# Antibody substitutions against ATP synthase epsilon

The target is the ATP synthase epsilon chain from Bacteroidales: MLQLVIVSPSGVVSRTAVEKVSFPGEMGAFTVLQGHAPLVSGLVRGEIVYAADGREERVGIVGGFVKVCRDEVEACVEIDAAKN

Our starting antibody Fv, with heavy (H:) and light (L:) chains each numbered sequentially, is: VH: QVQLVQSGAEVKKPGSSVKVSCKASGGSISDNVLSWVRQAPGQGLEWMGGIFPSYGITNYAQKFQGRVTITADESTSTAYMELSSLRSEDTAVYYCARNGDDDPVYGMHVWGQGTTVTVSS VL: QSVLTQPPSVSEAPRQRVTISCSGSSSIKRLKSVNWYQQLPGKAPKLLIYYNDRRPSGVSDRFSGSKSGTSASLAISGLQSEDEADYYCAAFDFSLNALVFGGGTQLTVL

Here is the predicted structure of the unmutated complex.
């Protein structure tokens, strides 16, 4: 399982274990799976998408950054409150 | 251990602005969320906003949108909070706070000593 | 009128156990990461609990946190006079895109 943390300057938006998570990357949408190589990517306006508790979760963002290392995924974002 | 040292107490007139500084020593403010929280006399804690200095991301509580500006200078490890158009109800102790070094996402672990701002005519 | 509701005060005898509740209003549908802060008189707040039930290094195991649905609780066992303080829960409110604090609970050890 990946350890996903989504944080904003307002606090921790979500912290959960997931099998995969998708991001709106600067170079295009991409998905992180277990065993992903280390990555730092800028994020654009869009949605972070993951499954939790048998439900698909979508987090609308204005932008931010994501860091992936050793199945730890930390997204530092500006939340798009209108889309959530 | 990182410590946050804030600027000294201020007495201000209504309609003016105040800028409070928060300097990290024994560490940095990069790759961390730094928040500003205030507490009026006899009242509870109130989050004003925060900043991710490395990413240039800021958020403000709706109540303060348009009056508060939070900035950071990574080269001096100092964050600033400026509150404009001051009113008597802005009289409070203003705290800066930062996530801990071990897990920067788990809350406001490190707090400044507080800066008393008094707004009176 | 906090989006996180706490009792204004609680009291309990020394060496006993007390719980302090924190309930989300309708604007907080999901309590995912609740923090608890202790504020001694005249002092800055101190983080006691993060991520619902975790303690930072140096915080006594007499303090414990739990979460169920839209409610969270701080429990303090083995009450001591130095536990007299104000206690605040805090959580992210998705609809406000903001961190919110509960109104605070004044603990008295009688």
């Amino acid at each position: 399982m990946l350890q996903l943390v989504i944080v904003s300057p307002s606090g921790v938006v979500s912290r959960t274990a997931v099998e995969k998570v998708s991001f709106p990357g600067e170079m295009g949408a991409f998905t992180v799976l277990q065993g992903h190589a280390p990555l730092v990517s800028g994020l654009v306006r869009g949605e972070i998408v993951y499954a939790a508790d048998g439900r698909e979760e979508r987090v609308g963002i204005v932008g931010g950054f994501v860091k992936v290392c050793r199945d730890e995924v930390e997204a530092c974002v500006e939340i798009d409150a209108a889309k959530n | 251990q990182v410590q946050l040292v804030q600027s000294g107490a201020e007495v201000k007139k209504p309609g003016s602005s105040v800028k409070v500084s928060c300097k990290a020593s024994g560490g940095s403010i990069s790759d961390n969320v730094l928040s500003w929280v205030r507490q009026a006399p006899g009242q509870g804690l109130e989050w004003m906003g925060g900043i991710f200095p490395s990413y240039g991301i800021t958020n403000y509580a709706q109540k303060f949108q348009g009056r508060v500006t939070i900035t950071a200078d990574e080269s001096t490890s100092t964050a600033y909070m400026e509150l404009s158009s001051l009113r008597s109800e802005d009289t409070a102790v203003y705290y800066c706070a930062r996530n801990g070094d071990d897990d920067p996402v788990y809350g406001m672990h490190v707090w400044g000593q507080g800066t008393t701002v008094t707004v009176s005519s | 009128q906090s989006v996180l509701t706490q009792p204004p005060s609680v009291s309990e005898a020394p060496r006993q156990r007390v719980t302090i509740s924190c309930s989300g209003s309708s604007s907080i549908k999901r309590l995912k990461s609740v923090n608890w802060y202790q504020q001694l008189p005249g002092k800055a707040p101190k983080l006691l609990i993060y991520y619902n039930d975790r303690r930072p290094s140096g915080v006594s195991d007499r303090f414990s946190g739990s979460k169920s649905g839209t409610s969270a609780s701080l429990a303090i066992s083995g009450l001591q006079s130095e536990d007299e303080a104000d206690y605040y829960c805090a959580a992210f409110d998705f609809s406000l895109n903001a961190l919110v604090f509960g109104g605070g609970t004044q603990l008295t050890v009688l």

Every structure and outcome here is a computational prediction, not an experimental measurement.

## H:isoleucine 57 to valine, L:phenylalanine 94 to tyrosine

The starting antibody is our first reference. H:Ile57, in CDR-H2, rests against target Pro9, Val77 and Glu78, while L:Phe94, in CDR-L3, meets target Val13, Val59 and Asn84.

Predicted affinity decreases, and the complex cannot be placed reliably. Either the shorter side chain or the added hydroxyl could disturb a largely nonpolar contact.

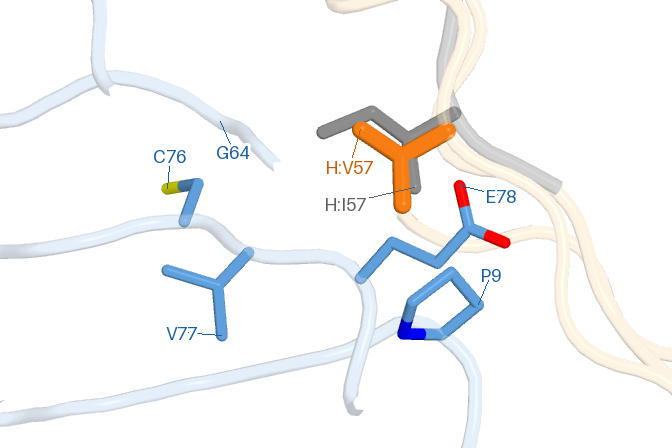
H:isoleucine 57 to valine near Pro9, Val77 and Glu78, with the old side chain gray, the new one orange and target residues blue. Dashes in these pictures mark polar contacts in a single prediction; the description keeps to bonds found in a majority of the models.

## H:isoleucine 29 to phenylalanine, L:leucine 99 to glutamine

H:Ile29, in CDR-H1, has no consistent contact with the target. L:Leu99, in CDR-L3, just grazes target Ser10.

Here predicted affinity increases, and this design becomes the reference. H:Phe29 also makes no lasting contact, but L:Gln99 forms a backbone-to-backbone hydrogen bond with Ser10. Since that bond needs no side chain, the loop may simply sit better. We cannot separate the two substitutions.

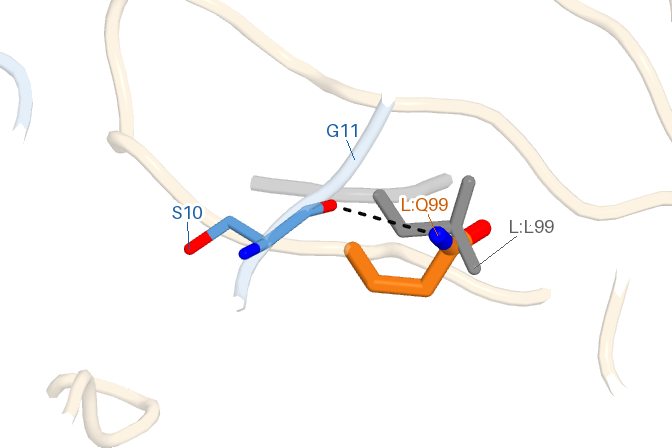
L:leucine 99 to glutamine beside target Ser10 and Gly11.

## H:serine 35 to aspartate, H:isoleucine 57 to valine

H:Ser35, in CDR-H1, brushes target Pro9. In our new reference, H:Ile57 also reaches target Gly64 and Phe65.

The pair brings a large decrease in predicted affinity, with no dependable pose. A charge beside proline could be costly, and valine may underfill its site.

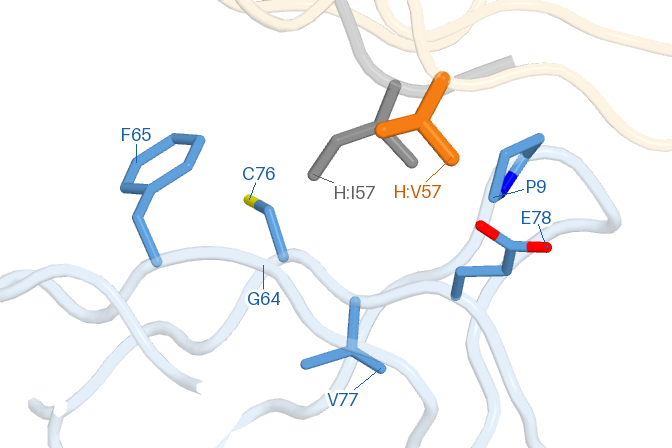
H:isoleucine 57 to valine among target Pro9, Gly64, Phe65, Val77 and Glu78.

## H:aspartate 103 to tyrosine

Now consider CDR-H3, where H:Asp103 lightly touches target Arg15.

Predicted affinity decreases sharply, and the binding geometry becomes uncertain. So faint a contact hardly explains this, although aspartate may offer charge attraction or help shape the loop.

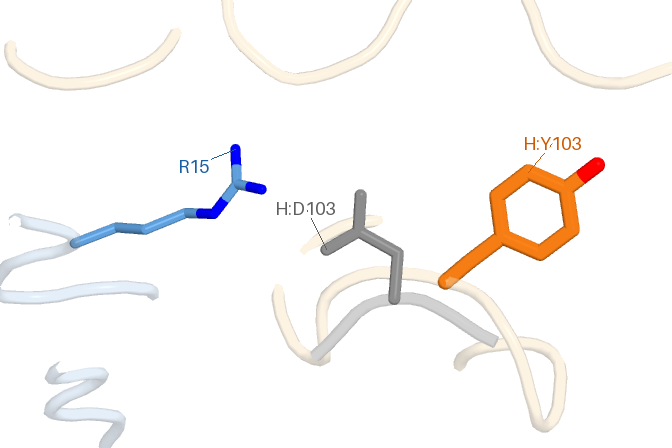
H:aspartate 103 to tyrosine near target Arg15, with the variant laid onto the earlier pose.

## H:asparagine 59 to threonine, H:aspartate 103 to glutamate, L:tyrosine 51 to glutamine, L:alanine 98 to leucine

H:Asn59, in CDR-H2, contacts target Pro9 and hydrogen-bonds to Ser10, which L:Ala98 in CDR-L3 skims. L:Tyr51, in CDR-L2, lies against target Arg15, near H:Asp103.

Together they produce a steep decrease in predicted affinity and no trustworthy pose. Keeping the negative charge is evidently not enough here; crowding at Ser10 or losing the ring against arginine may contribute.

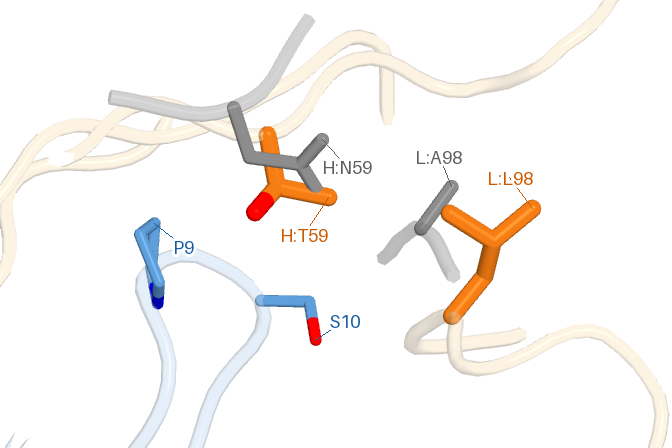
H:asparagine 59 to threonine and L:alanine 98 to leucine around target Pro9 and Ser10.

## H:aspartate 103 to serine

This time the aspartate at the edge of target Arg15 becomes small and neutral.

Again predicted affinity decreases greatly, without a settled pose. Tyrosine's bulk therefore seems an incomplete explanation: this reference appears to depend on the aspartate itself.

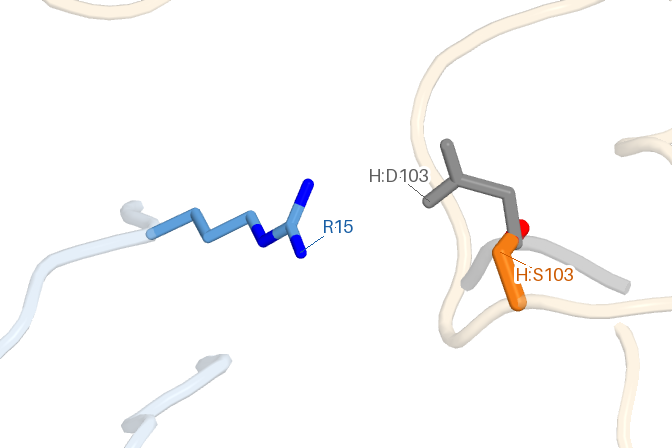
H:aspartate 103 to serine near target Arg15.

## H:valine 33 to tyrosine, H:tyrosine 55 to phenylalanine, L:phenylalanine 94 to valine, L:asparagine 97 to phenylalanine

H:Val33, in CDR-H1, touches target Pro9, and H:Tyr55, in CDR-H2, covers target Phe65 and Cys76. In CDR-L3, L:Phe94 meets target Val13, while L:Asn97 hydrogen-bonds with target Ser10 and the backbone of Ile79.

We see predicted affinity decrease heavily, leaving the arrangement unresolved. Phenylalanine cannot make asparagine's side-chain hydrogen bonds, but that is just one possible cause.

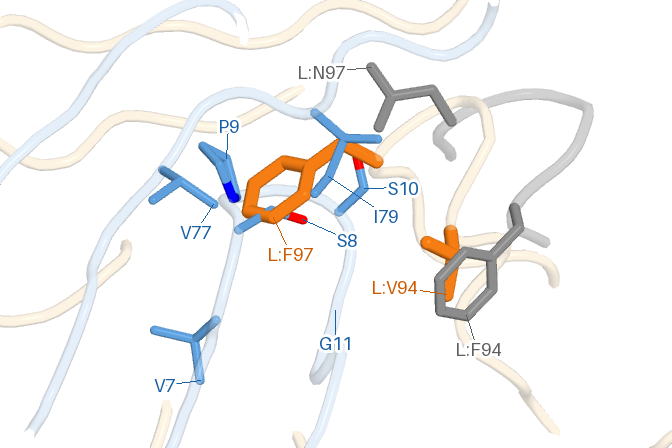
L:asparagine 97 to phenylalanine and L:phenylalanine 94 to valine, laid onto the earlier pose near target Ser10, Gly11 and Ile79.

## H:serine 35 to proline, H:isoleucine 57 to valine

We return to H:Ser35, bordering target Pro9, and H:Ile57, spanning the patch from Pro9 to Phe65 and Glu78.

The decrease in predicted affinity is large, and no reliable pose emerges. Proline may strain the antibody's backbone. H:Val57 has now appeared in three weaker designs, though never alone.

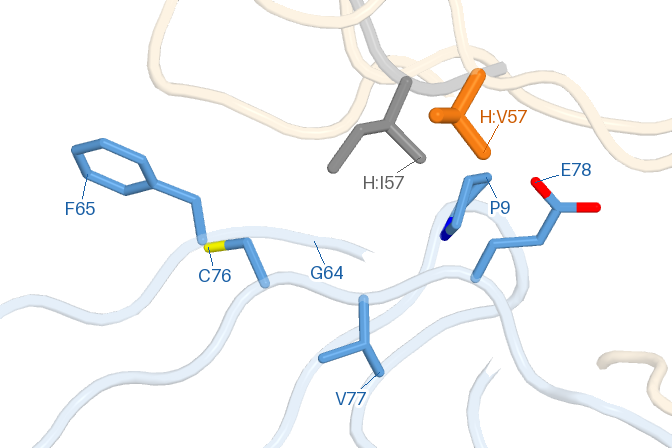
H:isoleucine 57 to valine facing target Pro9, Phe65 and Glu78.

## H:phenylalanine 52 to asparagine, H:isoleucine 57 to phenylalanine

H:Phe52, in CDR-H2, lies across target Val7, Ser8, Pro9 and Cys76. It shares Pro9 with H:Ile57.

Predicted affinity decreases markedly, and the docking is uncertain. A small amide probably covers this nonpolar surface poorly, and a ring at H:57 does not make up for it, perhaps adding crowding instead.

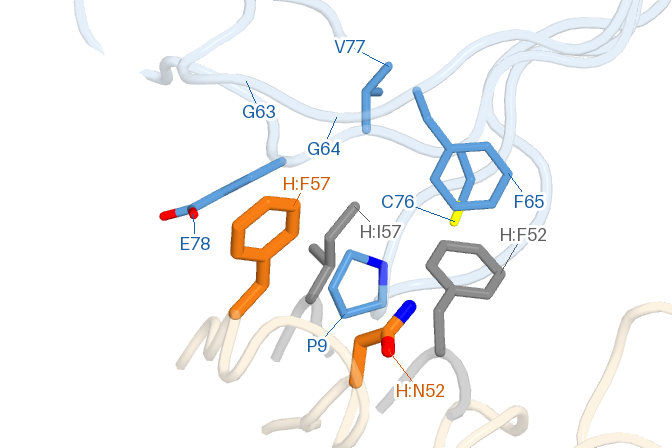
H:phenylalanine 52 to asparagine and H:isoleucine 57 to phenylalanine near target Pro9, Phe65 and Cys76.

## H:aspartate 103 to serine, H:valine 105 to tyrosine, L:arginine 54 to lysine, L:phenylalanine 92 to glycine

In CDR-H3, H:Asp103 grazes target Arg15, and H:Val105 touches Val12 and Arg15. L:Arg54, in CDR-L2, puts a like charge near Arg15. L:Phe92, in CDR-L3, contacts target Ser10, Gly11 and Val13.

With this combination predicted affinity increases, giving us a new reference.

H:Tyr105 reaches target Val7 and Glu74, hydrogen-bonding to the glutamate. Its neighbor H:Tyr106 takes over Val12 and Arg15, with a hydrogen bond to the arginine. H:Ser103 and L:Lys54 make no persistent contact, and L:Gly92 only skims Ser10. Meanwhile, H:Asn59 and L:Asn97 lose their hydrogen bonds to Ser10, and H:Pro104 leaves target Val5.

A rearranged CDR-H3 and less charge repulsion plausibly outweigh these losses, though no substitution is isolated. Notice that H:Ser103, unfavorable alone, is accommodated in this setting.

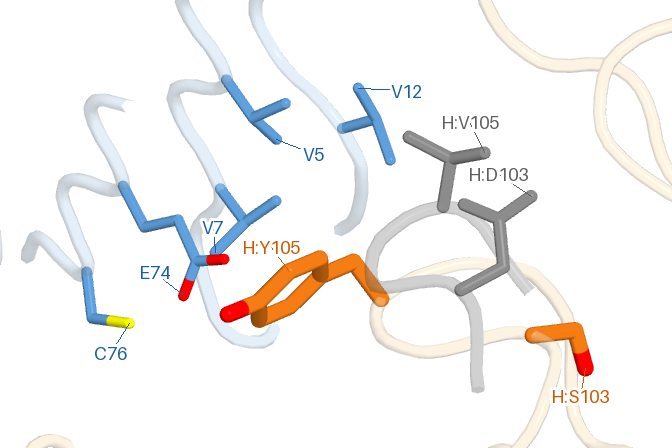
H:valine 105 to tyrosine and H:aspartate 103 to serine near target Val7, Val12 and Glu74, with the old binder laid onto the new pose.

## H:phenylalanine 52 to threonine

H:Phe52 still covers target Val7, Ser8, Pro9 and Cys76.

Changing it alone makes predicted affinity decrease sharply. Threonine keeps only Pro9. H:Tyr105 picks up Cys76, and L:Ser33 and L:Gln99 gain hydrogen bonds to the target backbone, yet these apparently cannot replace the ring's broad coverage.

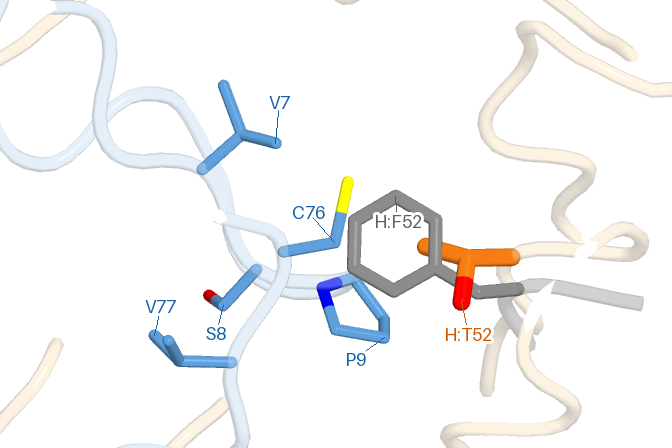
H:phenylalanine 52 to threonine against target Val7, Ser8, Pro9 and Cys76.

## H:tyrosine 55 to methionine

The H:Tyr55 ring sits against target Phe65 and Cys76.

Predicted affinity decreases. Methionine retains Phe65 and reaches Gly64 but loses Cys76, while L:Tyr51 gains a hydrogen bond to the backbone of target Arg15. A flexible chain may fit this patch less well than a flat ring.

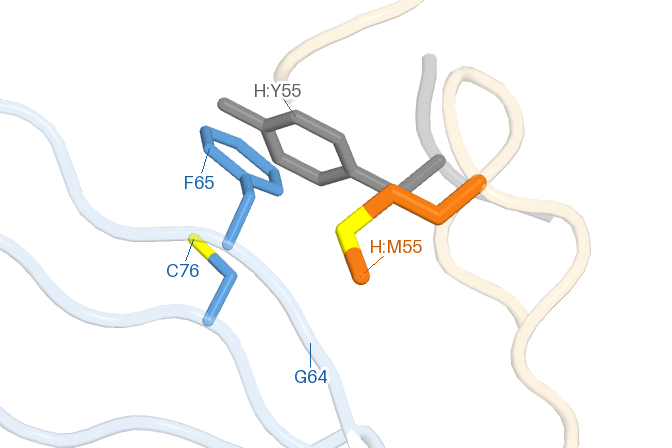
H:tyrosine 55 to methionine beside target Gly64, Phe65 and Cys76.

## H:threonine 58 to tyrosine, H:tyrosine 105 to leucine, L:phenylalanine 94 to glycine, L:serine 95 to threonine

H:Thr58, in CDR-H2, brushes target Pro9 and Glu78; L:Ser95, in CDR-L3, brushes target Ala81 and Asn84. H:Tyr105 engages Val7 and Glu74, and L:Phe94 now runs along target Ser10 through Val13.

A large decrease in predicted affinity follows, with no credible pose. Removing both rings, including the hydroxyl that binds Glu74, is a plausible cause.

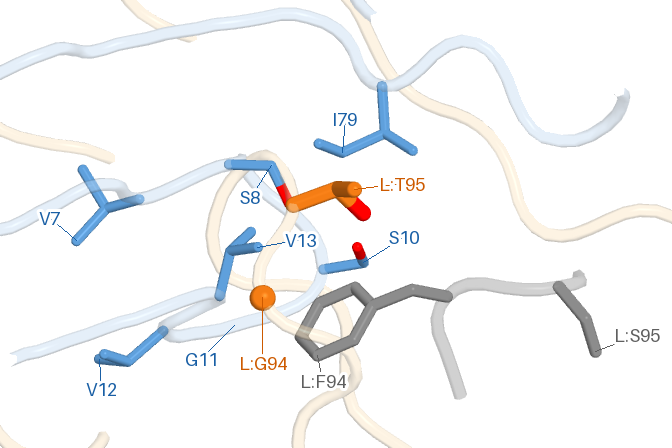
L:phenylalanine 94 to glycine and L:serine 95 to threonine, laid onto the earlier pose near target Ser10, Val12 and Val13.

## H:asparagine 99 to glycine

H:Asn99, in CDR-H3, makes no sustained contact with the target.

Predicted affinity increases, and we carry the glycine into the reference. It makes no lasting contact either, and L:Phe94 loses its touch on target Ser10. The contacts do not explain the gain; perhaps glycine eases the loop's conformation.

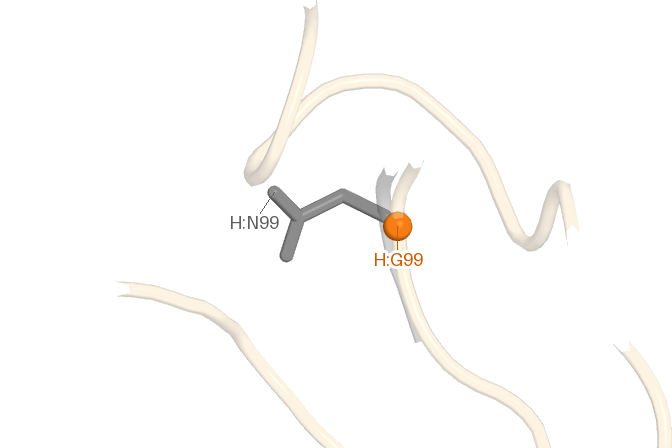
H:asparagine 99 to glycine, with no target residue close enough to draw.

## H:glycine 50 to alanine, H:phenylalanine 52 to methionine, H:tyrosine 105 to valine, L:asparagine 97 to proline

H:Gly50, in CDR-H2, just reaches target Pro9, which H:Phe52 covers along with Val7, Ser8 and Cys76. H:Tyr105 meets Val7 and Glu74, and L:Asn97 contacts Ile79 and hydrogen-bonds to its backbone.

For this design, predicted affinity decreases steeply and the pose is indeterminate. Losing aromatic surface and hydrogen-bonding groups together probably costs too much.

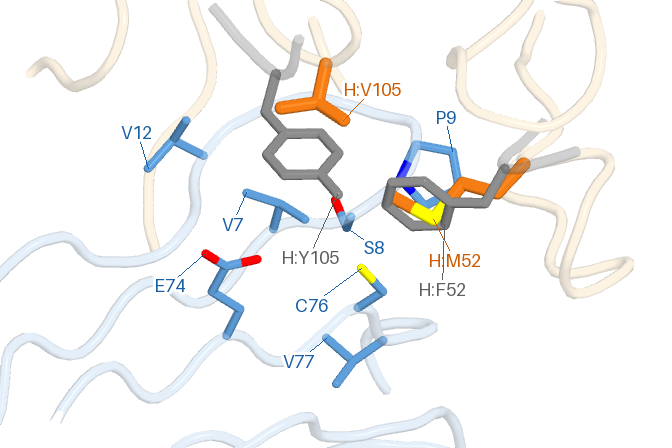
H:phenylalanine 52 to methionine and H:tyrosine 105 to valine near target Val7, Pro9, Glu74 and Cys76.

## H:isoleucine 57 to serine, L:glutamine 99 to histidine

H:Ile57 contacts target Pro9, Gly64, Phe65 and Glu78, and L:Gln99 leans on target Ser10.

The result is a large decrease in predicted affinity. Serine only grazes Pro9 and Glu78. H:Tyr55 shifts from Cys76 toward target Gly63 and Gly64, hydrogen-bonding to the latter's backbone. L:His99 keeps Ser10 and bonds to its backbone. Once more, added hydrogen bonds seem not to offset lost nonpolar packing.

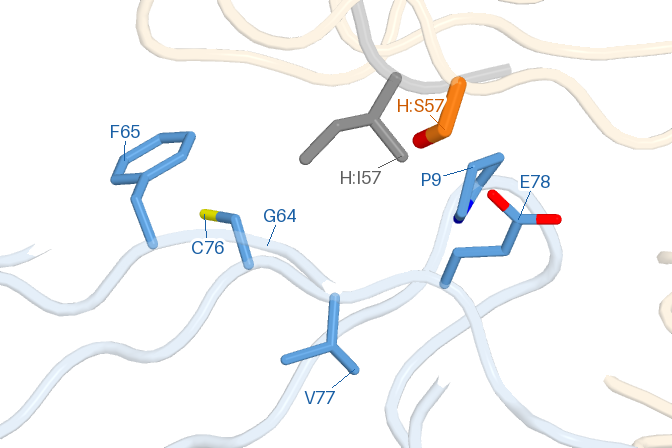
H:isoleucine 57 to serine near target Pro9, Gly64, Phe65 and Glu78.

## What this target wants

The best design is the reference that gained H:Gly99. It also carries H:Phe29, H:Ser103, H:Tyr105, L:Lys54, L:Gly92 and L:Gln99. Its predicted affinity is far above the start's, with moderate confidence in the interface.

Its sequence is: VH: QVQLVQSGAEVKKPGSSVKVSCKASGGSFSDNVLSWVRQAPGQGLEWMGGIFPSYGITNYAQKFQGRVTITADESTSTAYMELSSLRSEDTAVYYCARGGDDSPYYGMHVWGQGTTVTVSS VL: QSVLTQPPSVSEAPRQRVTISCSGSSSIKRLKSVNWYQQLPGKAPKLLIYYNDKRPSGVSDRFSGSKSGTSASLAISGLQSEDEADYYCAAGDFSLNAQVFGGGTQLTVL

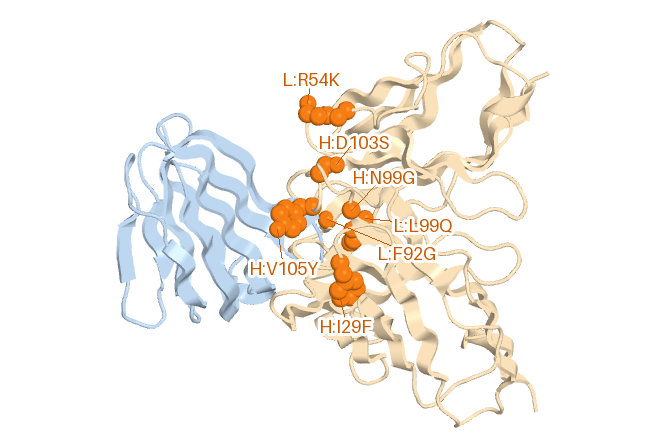
The final complex, with the target pale blue, the binder pale orange and side chains that differ from the start as orange spheres.

The predictions favor close, largely nonpolar packing around target Pro9 and the neighboring strands. Single substitutions support aromatic rings at H:52, over Val7 and Cys76, and at H:55, against Phe65. Isoleucine seems to suit H:57, although that evidence comes from combinations.

On the adjoining surface, the favored design has tyrosine at H:105, offering a ring to Val7 and a hydroxyl to Glu74. H:Tyr106 and L:Tyr51 cover Val12 and Arg15, L:Phe94 follows Gly11 through Val13, and L:Asn97 supplies an amide for the Ile79 backbone. Glycine is preferred to asparagine at H:99, without direct contact.

The predictions argue against shrinking the CDR-H2 side chains that carry this interface, or trading their packing for scattered hydrogen bonds. They also caution against changing H:Asp103 alone, since its replacement is tolerated only alongside other substitutions.